# Shaping a nanobody against an ATP synthase subunit

The target is the ATP synthase F1 complex delta/epsilon subunit N-terminal domain-containing protein from Candidatus Acetothermia bacterium.

Target sequence: MFQAVELEIIACDRVVFSAEVESISTRTPEGWLGILPHHAPAAFALGDAPLRIRTAEGERSFRVKNGIVQVSPMKVAILVDEIEEEHAP

Starting nanobody (VHH), 125 residues: QVQLVESGGGSVQAGGSLRLSCAASGSTLSNYVIGWFRQAPGKEREGVAALLVEGGYTYYANSVKGRFTVSLDNAKNTVYLQMNSLKPEDTALYYCAAVEVRGGIWILGSDSDYWGQGTQVTVSA

The two are predicted to dock like this:
């Protein structure tokens, strides 16, 4: 049984990614941070950071700038100044 | 509650390999994120590799991708860091760190995590 949480990534007032996801992870100055389903409310600031999103279909990777992660009971919203999907052949 | 003991450090020539071990006691690791950090003299501590045990997700610093591998032996309650193609730049004190996943969020690398005492790795040219 996969558990999932709704994720929206928002740049320049536009939703640039929206899906149900199994995990969200990013790098912090201290190490690594991850968010799984059924999370208590929280908020985090991001600098320049990789963002890994795991879904039932696989993993997608992004690089974001100056982001804010807002975690709520219903969804996670990540607001960023810039975002680029990283794809390595 | 959880105690971590690193081992496997030593001196090796560039291009060589070492395997570090992080033996855990006091709890099984099934609900944990376990990782490796390193600190060279005069530098900030940096994350090297981590394993979210549930689900088997791995994380690596860009500087070690393709050379280092993190793994778990559940029977021995031990996390390994296999380090291949070692470079002088890998010289550092290596620490194991662990955090319990609670309520869906985890942060690994905080001073309040469980930490081992470290094992020295020295790579000579």
């Amino acid at each position: 049984m996969f558990q999932a949480v709704e994720l929206e990534i928002i740049a320049c007032d536009r939703v640039v990614f929206s899906a149900e996801v199994e995990s969200i992870s990013t790098r912090t100055p201290e190490g690594w941070l991850g968010i799984l389903p059924h999370h208590a409310p929280a908020a985090f600031a991001l600098g320049d950071a990789p963002l890994r999103i795991r879904t039932a279909e696989g993993e997608r990777s992004f690089r974001v700038k100056n982001g804010i992660v807002q975690v709520s009971p219903m969804k996670v919203a990540i607001l960023v100044d810039e975002i680029e999907e990283e794809h390595a052949p | 509650q959880v105690q971590l003991v690193e081992s496997g450090g030593g001196s090796v020539q560039a291009g060589g390999s070492l395997r570090l071990s992080c033996a855990a006691s006091g709890s099984t690791l099934s609900n944990y994120v376990i990782g490796w950090f390193r600190q060279a003299p005069g530098k900030e501590r940096e994350g090297v590799a981590a394993l979210l045990v549930e689900g088997g997700y791995t994380y690596y610093a860009n500087s070690v991708k393709g050379r280092f591998t993190v793994s778990l032996d559940n029977a021995k309650n031990t996390v390994y860091l296999q380090m291949n193609s070692l470079k002088p730049e890998d010289t550092a004190l290596y620490y194991c760190a662990a955090v319990e996943v609670r309520g869906g969020i985890w942060i690994l690398g905080s001073d309040s995590d469980y930490w081992g005492q470290g094992t020295q790795v020295t790579v000579s040219a």

The site on the target combines strand residues, including Trp32, Leu33, Gly34 and Phe44, with loop residues at Glu30 and from Leu36 to Ala40. Numbering runs sequentially along each chain rather than following an antibody scheme, and CDR1, CDR2 and CDR3 are the nanobody's variable loops.

All structures and outcomes here are computed, not measured, with each effect inferred by comparing predicted interfaces. Every step changes binder residues in the working design, the best so far, and is judged against it.

## 1. Val99Ala/Leu108Phe

Both positions lie in CDR3, and their contacts are unknown because the starting design cannot be placed reliably on the target. True or false: this pair would boost affinity?

Prediction: False; computed affinity goes down. The binder still has no dependable placement, so contacts cannot explain the drop. The starting design stays.

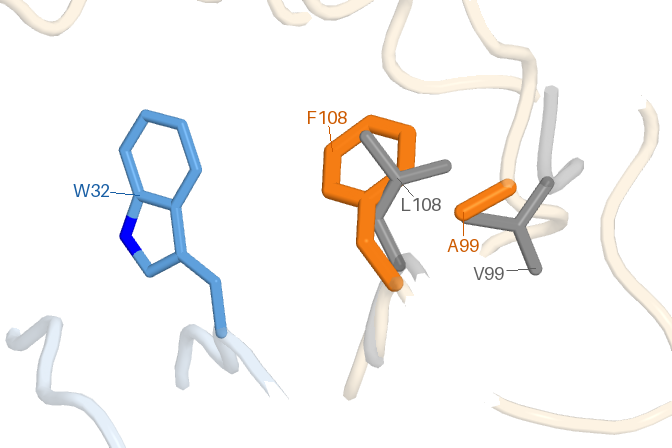
Leu108Phe and Val99Ala with target Trp32, showing old side chains in gray, new ones in orange and target residues in blue. Dashes in these pictures mark polar contacts in a single prediction; the text goes by what most predictions agree on, which may be fewer bonds.

## 2. Val101Glu/Gly103His/Trp106His

These changes add an acid and two histidines to CDR3, again with no known contacts to go on. Do they make a better binder?

Prediction: No, a worse one is expected. The complex remains unresolved, leaving the cause unclear, and the changes are dropped.

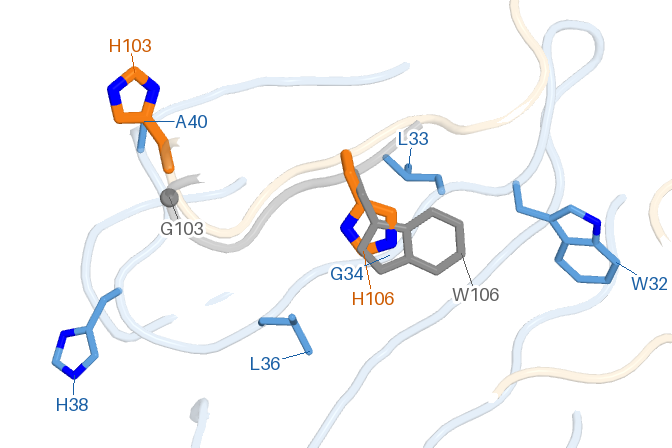
Trp106His and Gly103His with target Trp32, Gly34, Leu36 and Ala40.

## 3. Asn31Asp/Leu108Phe

An acid in CDR1 accompanies an aromatic ring in CDR3. Neither old residue has an established partner. What happens to complex formation?

Prediction: It is strongly favoured, and this becomes the working design. The binder now settles into place, with Phe108 lying against target Trp32 and their backbones hydrogen bonded. Binder Asp31 finds no consistent partner. Aromatic packing plausibly helps, but Leu108Phe also appears in the unsuccessful step 1, so the credit belongs to the pair.

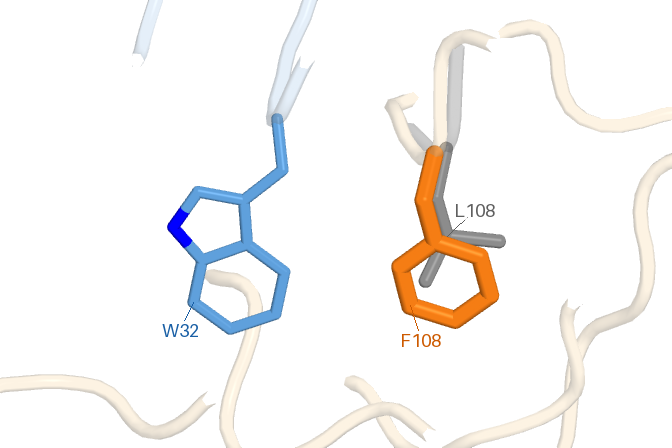
Leu108Phe with target Trp32.

## 4. Ala50Leu/Trp106His

Ala50 in CDR2 rests against target Trp32. Trp106 in CDR3 covers target Trp32, Leu33 and Gly34 and shares a backbone hydrogen bond with Gly34. Is replacing them harmful or helpful?

Prediction: Very harmful, apparently, and the pair is discarded. The model can no longer place the binder reliably. Leucine may crowd target Trp32, while histidine offers less packing surface than tryptophan; either could be responsible.

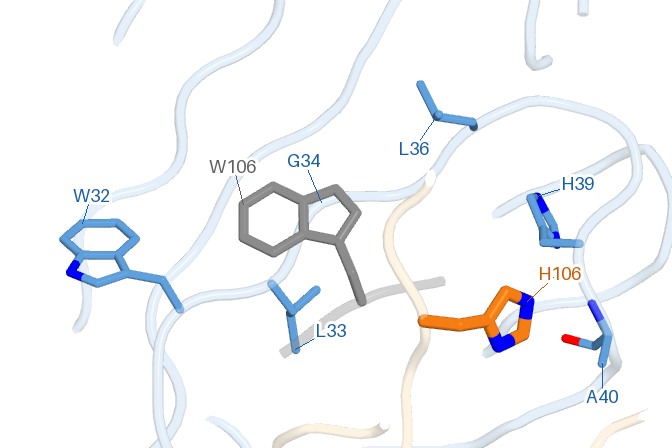
Trp106His with target Trp32, Leu33, Gly34 and Leu36.

## 5. Ile105Glu

Ile105 in CDR3 sits against target Phe44. True or false: glutamate here would raise affinity?

Prediction: False; modelled affinity falls sharply, so isoleucine stays. No trustworthy arrangement of the complex remains. This lone change points directly to position 105, where a charged group probably pays dearly for shedding water beside a nonpolar ring.

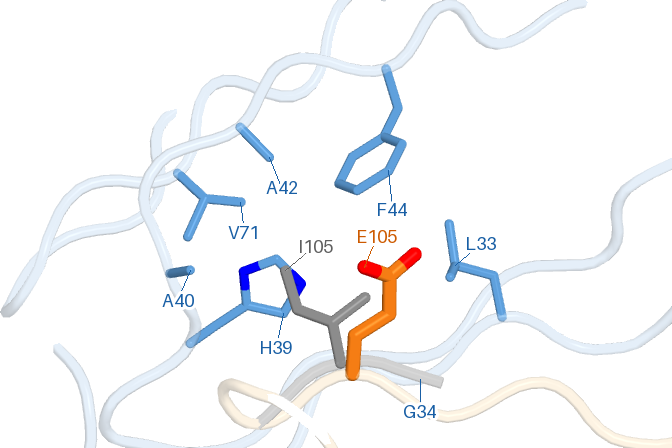
Ile105Glu with target Leu33, Ala42, Phe44 and Val71.

## 6. Tyr57Arg/Phe108Leu

Tyr57 in CDR2 leans on target Arg54, while binder Phe108 engages target Trp32. Do arginine and a return to leucine make a better binder?

Prediction: No, a far worse one in the model, and neither is kept. The placement becomes uncertain again. Arginine may repel target Arg54, and leucine gives up the aromatic contact, but the effects cannot be separated.

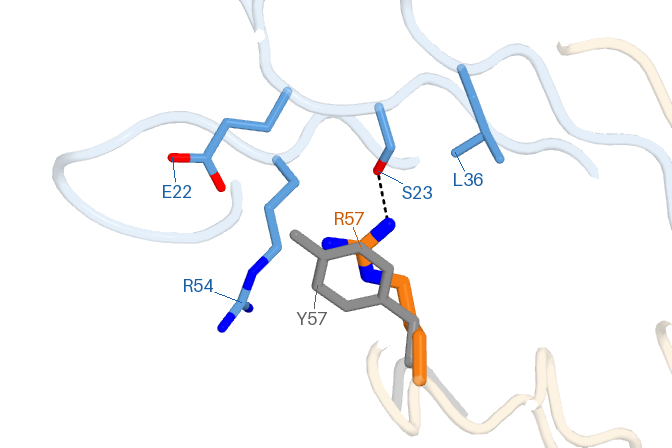
Tyr57Arg with target Glu22, Ser23, Leu36 and Arg54.

## 7. Tyr57Trp/Ile107Gln

Binder Tyr57 meets target Arg54, and Ile107 in CDR3 touches target Glu30, Gly31, Leu33 and Phe44. How do a larger ring and a polar amide affect complex formation?

Prediction: They leave it about the same, and the working design stands. Trp57 keeps the contact with target Arg54, Gln107 retains only target Leu33, and binder Trp106 gains target Leu36. The changes may each be tolerated, or gains may offset losses.

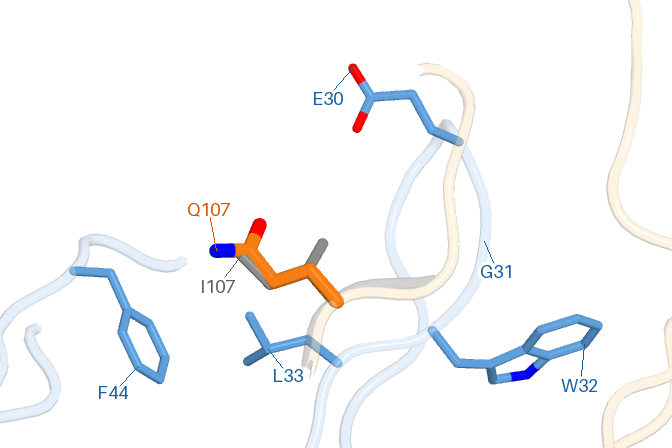
Ile107Gln with target Glu30, Gly31, Leu33 and Phe44.

## 8. Gly55Leu/Ile107Val/Asp111Arg

Gly55 in CDR2 and Asp111 in CDR3 have no regular partners, while Ile107 spans target Glu30, Gly31, Leu33 and Phe44. Is this trio harmful or helpful?

Prediction: Helpful, apparently, and all three enter the working design. Val107 keeps target Glu30 and Gly31, Leu55 grazes target Leu36, and Arg111 just reaches target Glu30. Swapping a negative charge for a positive one near that glutamate could explain the gain, although no change is tested alone.

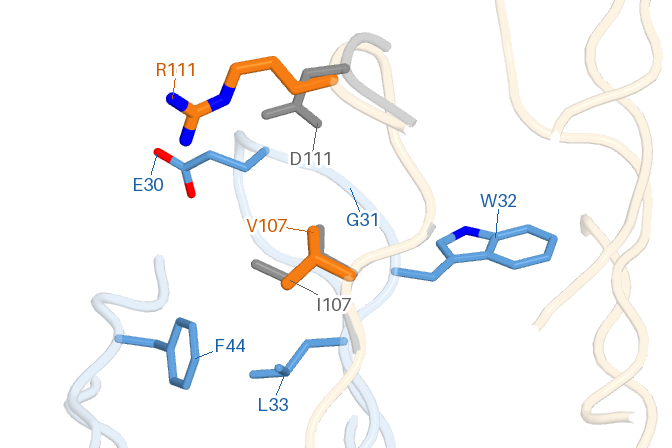
Ile107Val and Asp111Arg with target Glu30, Gly31, Leu33 and Phe44.

## 9. Tyr59Leu/Trp106Val/Gly109Tyr

Tyr59 in CDR2 contacts target Ser25 and Trp32. In CDR3, Trp106 lies along target Trp32 to Gly34, and Gly109 brushes target Glu30 and Gly31. True or false: these changes would boost affinity?

Prediction: False; expected affinity drops steeply, and the set is rejected. The binder loses its defined position. Removing both rings around target Trp32 probably strips away useful packing, and tyrosine may not fit where glycine does.

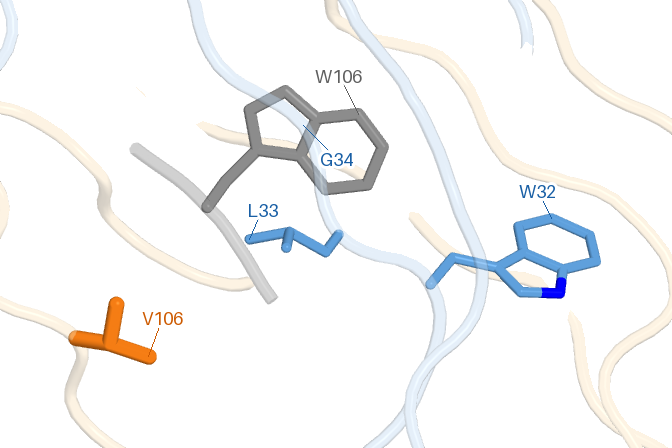
Trp106Val laid onto the earlier design's pose, with target Trp32, Leu33 and Gly34.

## 10. Gly104Phe/Phe108Tyr

Gly104 in CDR3 bonds backbone to backbone with target Leu36, and Phe108 does likewise with target Trp32 while resting against it. Do these bulkier residues make a better binder?

Prediction: No, a much worse one is expected, and both are dropped. No reliable complex emerges. A phenyl ring may obstruct the close backbone approach at position 104, or the added hydroxyl may be unwelcome at 108.

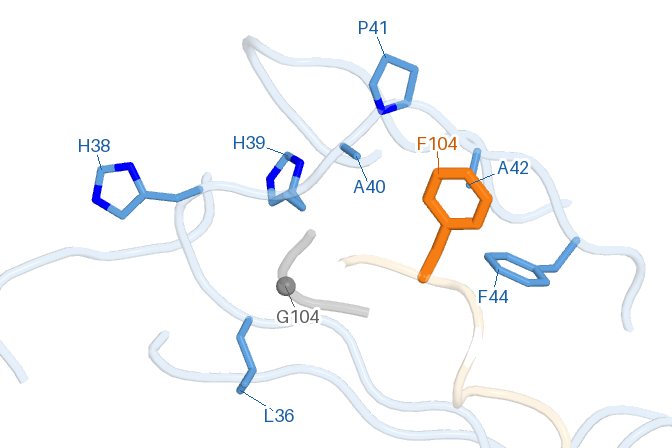
Gly104Phe laid onto the earlier design's pose, with target Leu36, His38, His39 and Ala40.

## 11. Tyr57Leu/Gly103Asn/Gly104Ser

Binder Tyr57 now contacts target Ser23 and Arg54. Gly103 and Gly104 form backbone hydrogen bonds with target Ala40 and Leu36, respectively. What does replacing them do to complex formation?

Prediction: It is disfavoured, so the working design stays. Ser104 keeps its backbone bond, packs against target Leu36 and His39, and bonds to the backbones of target Pro37 and His38. However, Asn103 loses the bond to target Ala40, and Leu57 only skims its partners. Amid other shifts, binder Leu52 leaves target Leu36. The losses seem to outweigh the new hydrogen bonds.

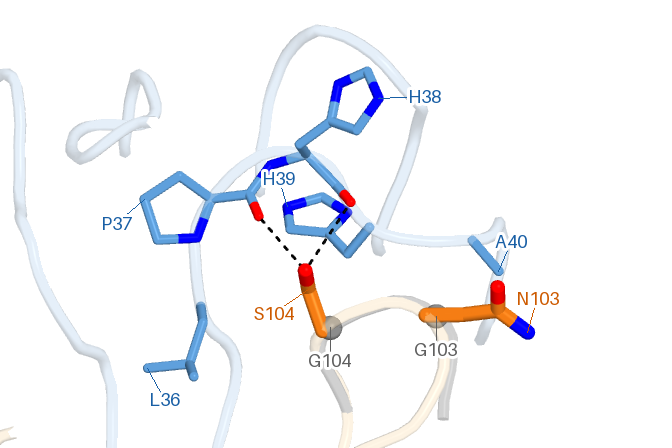
Gly104Ser and Gly103Asn with the target loop from Leu36 to Ala40.

## 12. Tyr57Asp/Trp106Leu/Gly109Lys

Tyr57 rests on target Ser23 and Arg54, Trp106 follows target Trp32 to Gly34, and Gly109 lightly meets target Glu30 and Gly31. Is this set harmful or helpful?

Prediction: Severely harmful, apparently, and it is set aside. The new charges look complementary to target Arg54 and Glu30, yet the binder has no clear placement. As in steps 4 and 9, losing Trp106 is a likely contributor, though it is never replaced alone.

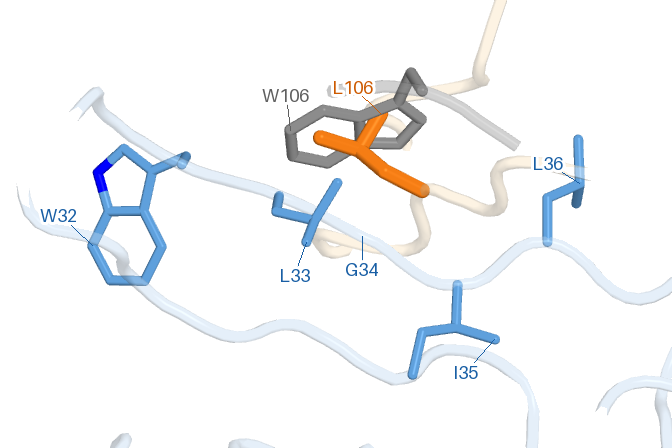
Trp106Leu with target residues Trp32 to Leu36.

## 13. Leu52Phe/Leu55Phe

In CDR2, Leu52 sits against target Leu36 and Leu55 grazes it. True or false: two phenylalanines would increase affinity?

Prediction: False; computed affinity declines, and the leucines remain. The rings merely reproduce the old contacts. Elsewhere, binder Thr58 and Tyr59 gain hydrogen bonds to target Arg52 and Ser25, respectively, so the contacts do not account for the decline.

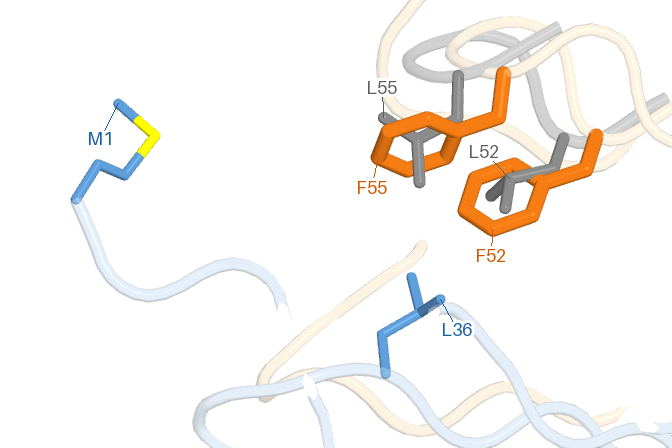
Leu52Phe and Leu55Phe with target Met1 and Leu36.

## 14. Tyr57Asp/Tyr59Leu/Ser110Gly

Tyr57 covers target Ser23 and Arg54, Tyr59 covers target Ser25 and Trp32, and Ser110 in CDR3 brushes target Glu30. Do smaller side chains make a better binder?

Prediction: No, a far worse one in the model, and none is retained. The binder stays docked, but Asp57 has no lasting contact and Leu59 keeps only target Trp32. Gly110 still brushes target Glu30. Lost tyrosine packing is the likeliest cause, and aspartate forms no steady salt bridge to compensate.

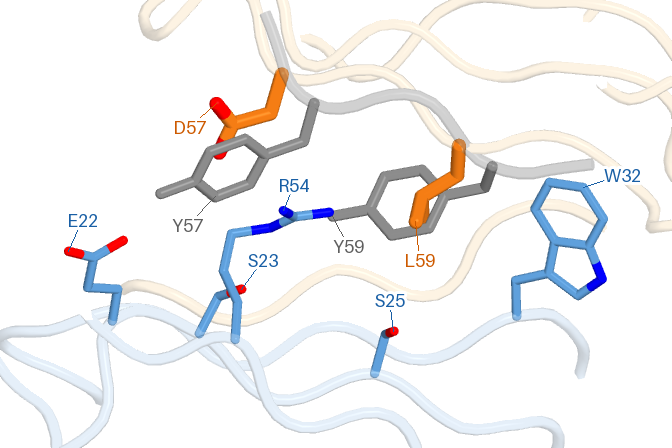
Tyr59Leu and Tyr57Asp with target Ser23, Ser25, Trp32 and Arg54.

## 15. Ile105Val

Binder Ile105 contacts target Phe44, and valine is similarly branched but one carbon smaller. How does complex formation respond?

Prediction: It is disfavoured, and isoleucine is kept. Val105 still reaches target Phe44, and binder Thr58 gains a backbone hydrogen bond to target Arg52. Valine probably fills the nonpolar space less completely, a milder defect than the charge introduced in step 5.

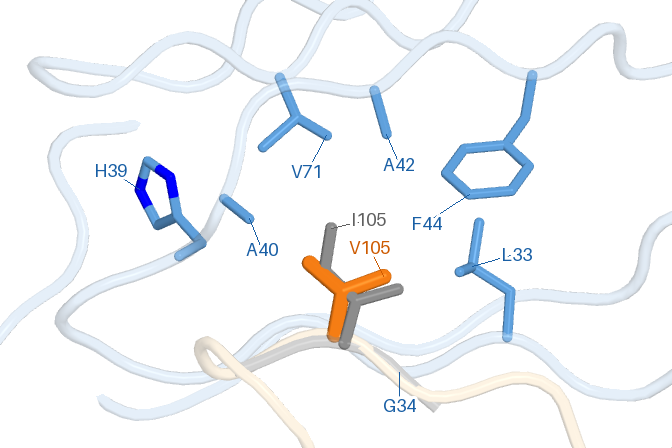
Ile105Val with target Leu33, Ala42, Phe44 and Val71.

## 16. Val107Phe

Binder Val107 lies against target Glu30 and Gly31. Is an aromatic ring here harmful or helpful?

Prediction: Harmful, apparently, so valine stays. Phe107 contacts target Leu33 instead, and binder Ile105 loses target Phe44. The ring may displace its neighbour, a cost that new hydrogen bonds from binder Tyr57 and Thr58 do not seem to repay.

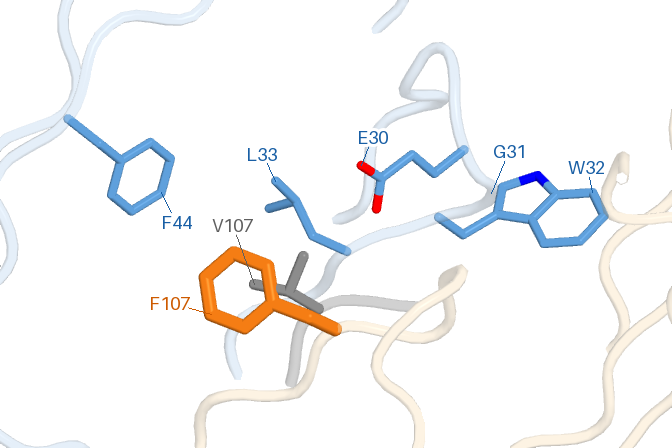
Val107Phe with target Glu30, Gly31, Leu33 and Phe44.

## 17. Tyr57Gly/Phe108Lys/Arg111Lys

Tyr57 meets target Ser23 and Arg54, Phe108 pairs with target Trp32, and Arg111 just reaches target Glu30. True or false: this combination would boost affinity?

Prediction: False; modelled affinity plunges, and the working design is unchanged. The binder cannot be positioned with confidence. Arg111Lys preserves charge, so suspicion falls mainly on the loss of the aromatic rings.

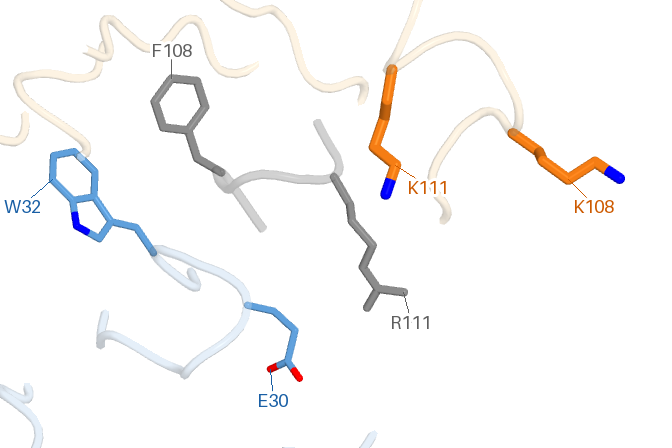
Phe108Lys and Arg111Lys laid onto the earlier design's pose, with target Glu30 and Trp32.

## 18. Glu100Arg

Glu100 in CDR3 has no persistent contact with the target. Does reversing its charge make a better binder?

Prediction: Yes, binding is expected to improve, and the change is kept. Arg100 has no persistent partner either, so direct contacts do not explain the gain. Positive charge may suit a target that is acidic overall, or it may alter the loop's preferred shape.

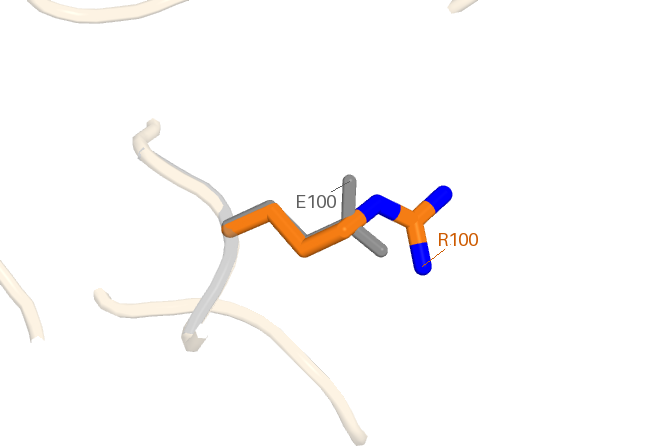
Glu100Arg, with no target residue near enough to be drawn.

## The resulting design

The best design comes from step 18 and carries Asn31Asp/Gly55Leu/Glu100Arg/Ile107Val/Leu108Phe/Asp111Arg. It is predicted to bind far better than the start, with moderate confidence in the modelled interface.

Final sequence: QVQLVESGGGSVQAGGSLRLSCAASGSTLSDYVIGWFRQAPGKEREGVAALLVELGYTYYANSVKGRFTVSLDNAKNTVYLQMNSLKPEDTALYYCAAVRVRGGIWVFGSRSDYWGQGTQVTVSA

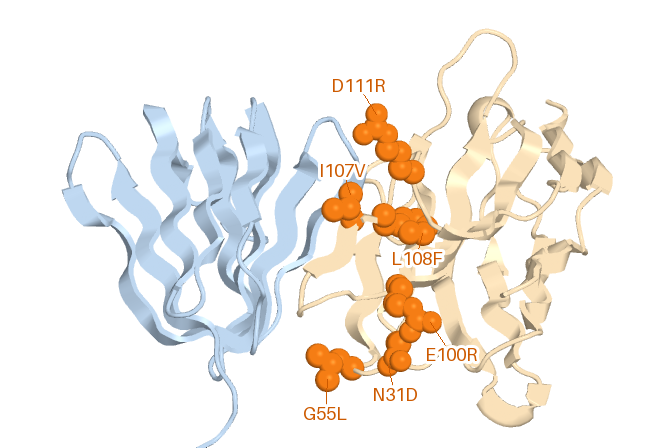
The whole final complex, with the target pale blue, the binder pale orange and side chains that differ from the start as orange spheres.

## What this target wants from a binder

The predictions favour a CDR3 that lies backbone to backbone with the target. Binder Gly103, Gly104, Trp106 and Phe108 hydrogen bond to target Ala40, Leu36, Gly34 and Trp32, respectively. Glycine appears to suit the close approach at 103 and 104, while tryptophan at 106 and phenylalanine at 108 supply packing around target Trp32. Single changes give the firmest evidence: isoleucine is preferred at 105, facing target Phe44 and Val71, and compact valine beats phenylalanine at 107.

In CDR2, the favoured pattern is a small Ala50 beside target Trp32, Leu52 against target Leu36, an aromatic ring at 57 against target Arg54, and Tyr59 across target Ser25 and Trp32. These preferences come from combined changes and are less certain. The backbone of framework Tyr60 adds a hydrogen bond to target Arg27. Arginine is favoured over an acid at binder position 100, and possibly at 111.

The predictions argue against putting an acid at 105, stripping the rings from 57, 59, 106 or 108, and adding bulk at 50, 103 or 104. They generally favour preserving the existing packing and backbone pairing over trading them for new hydrogen bonds.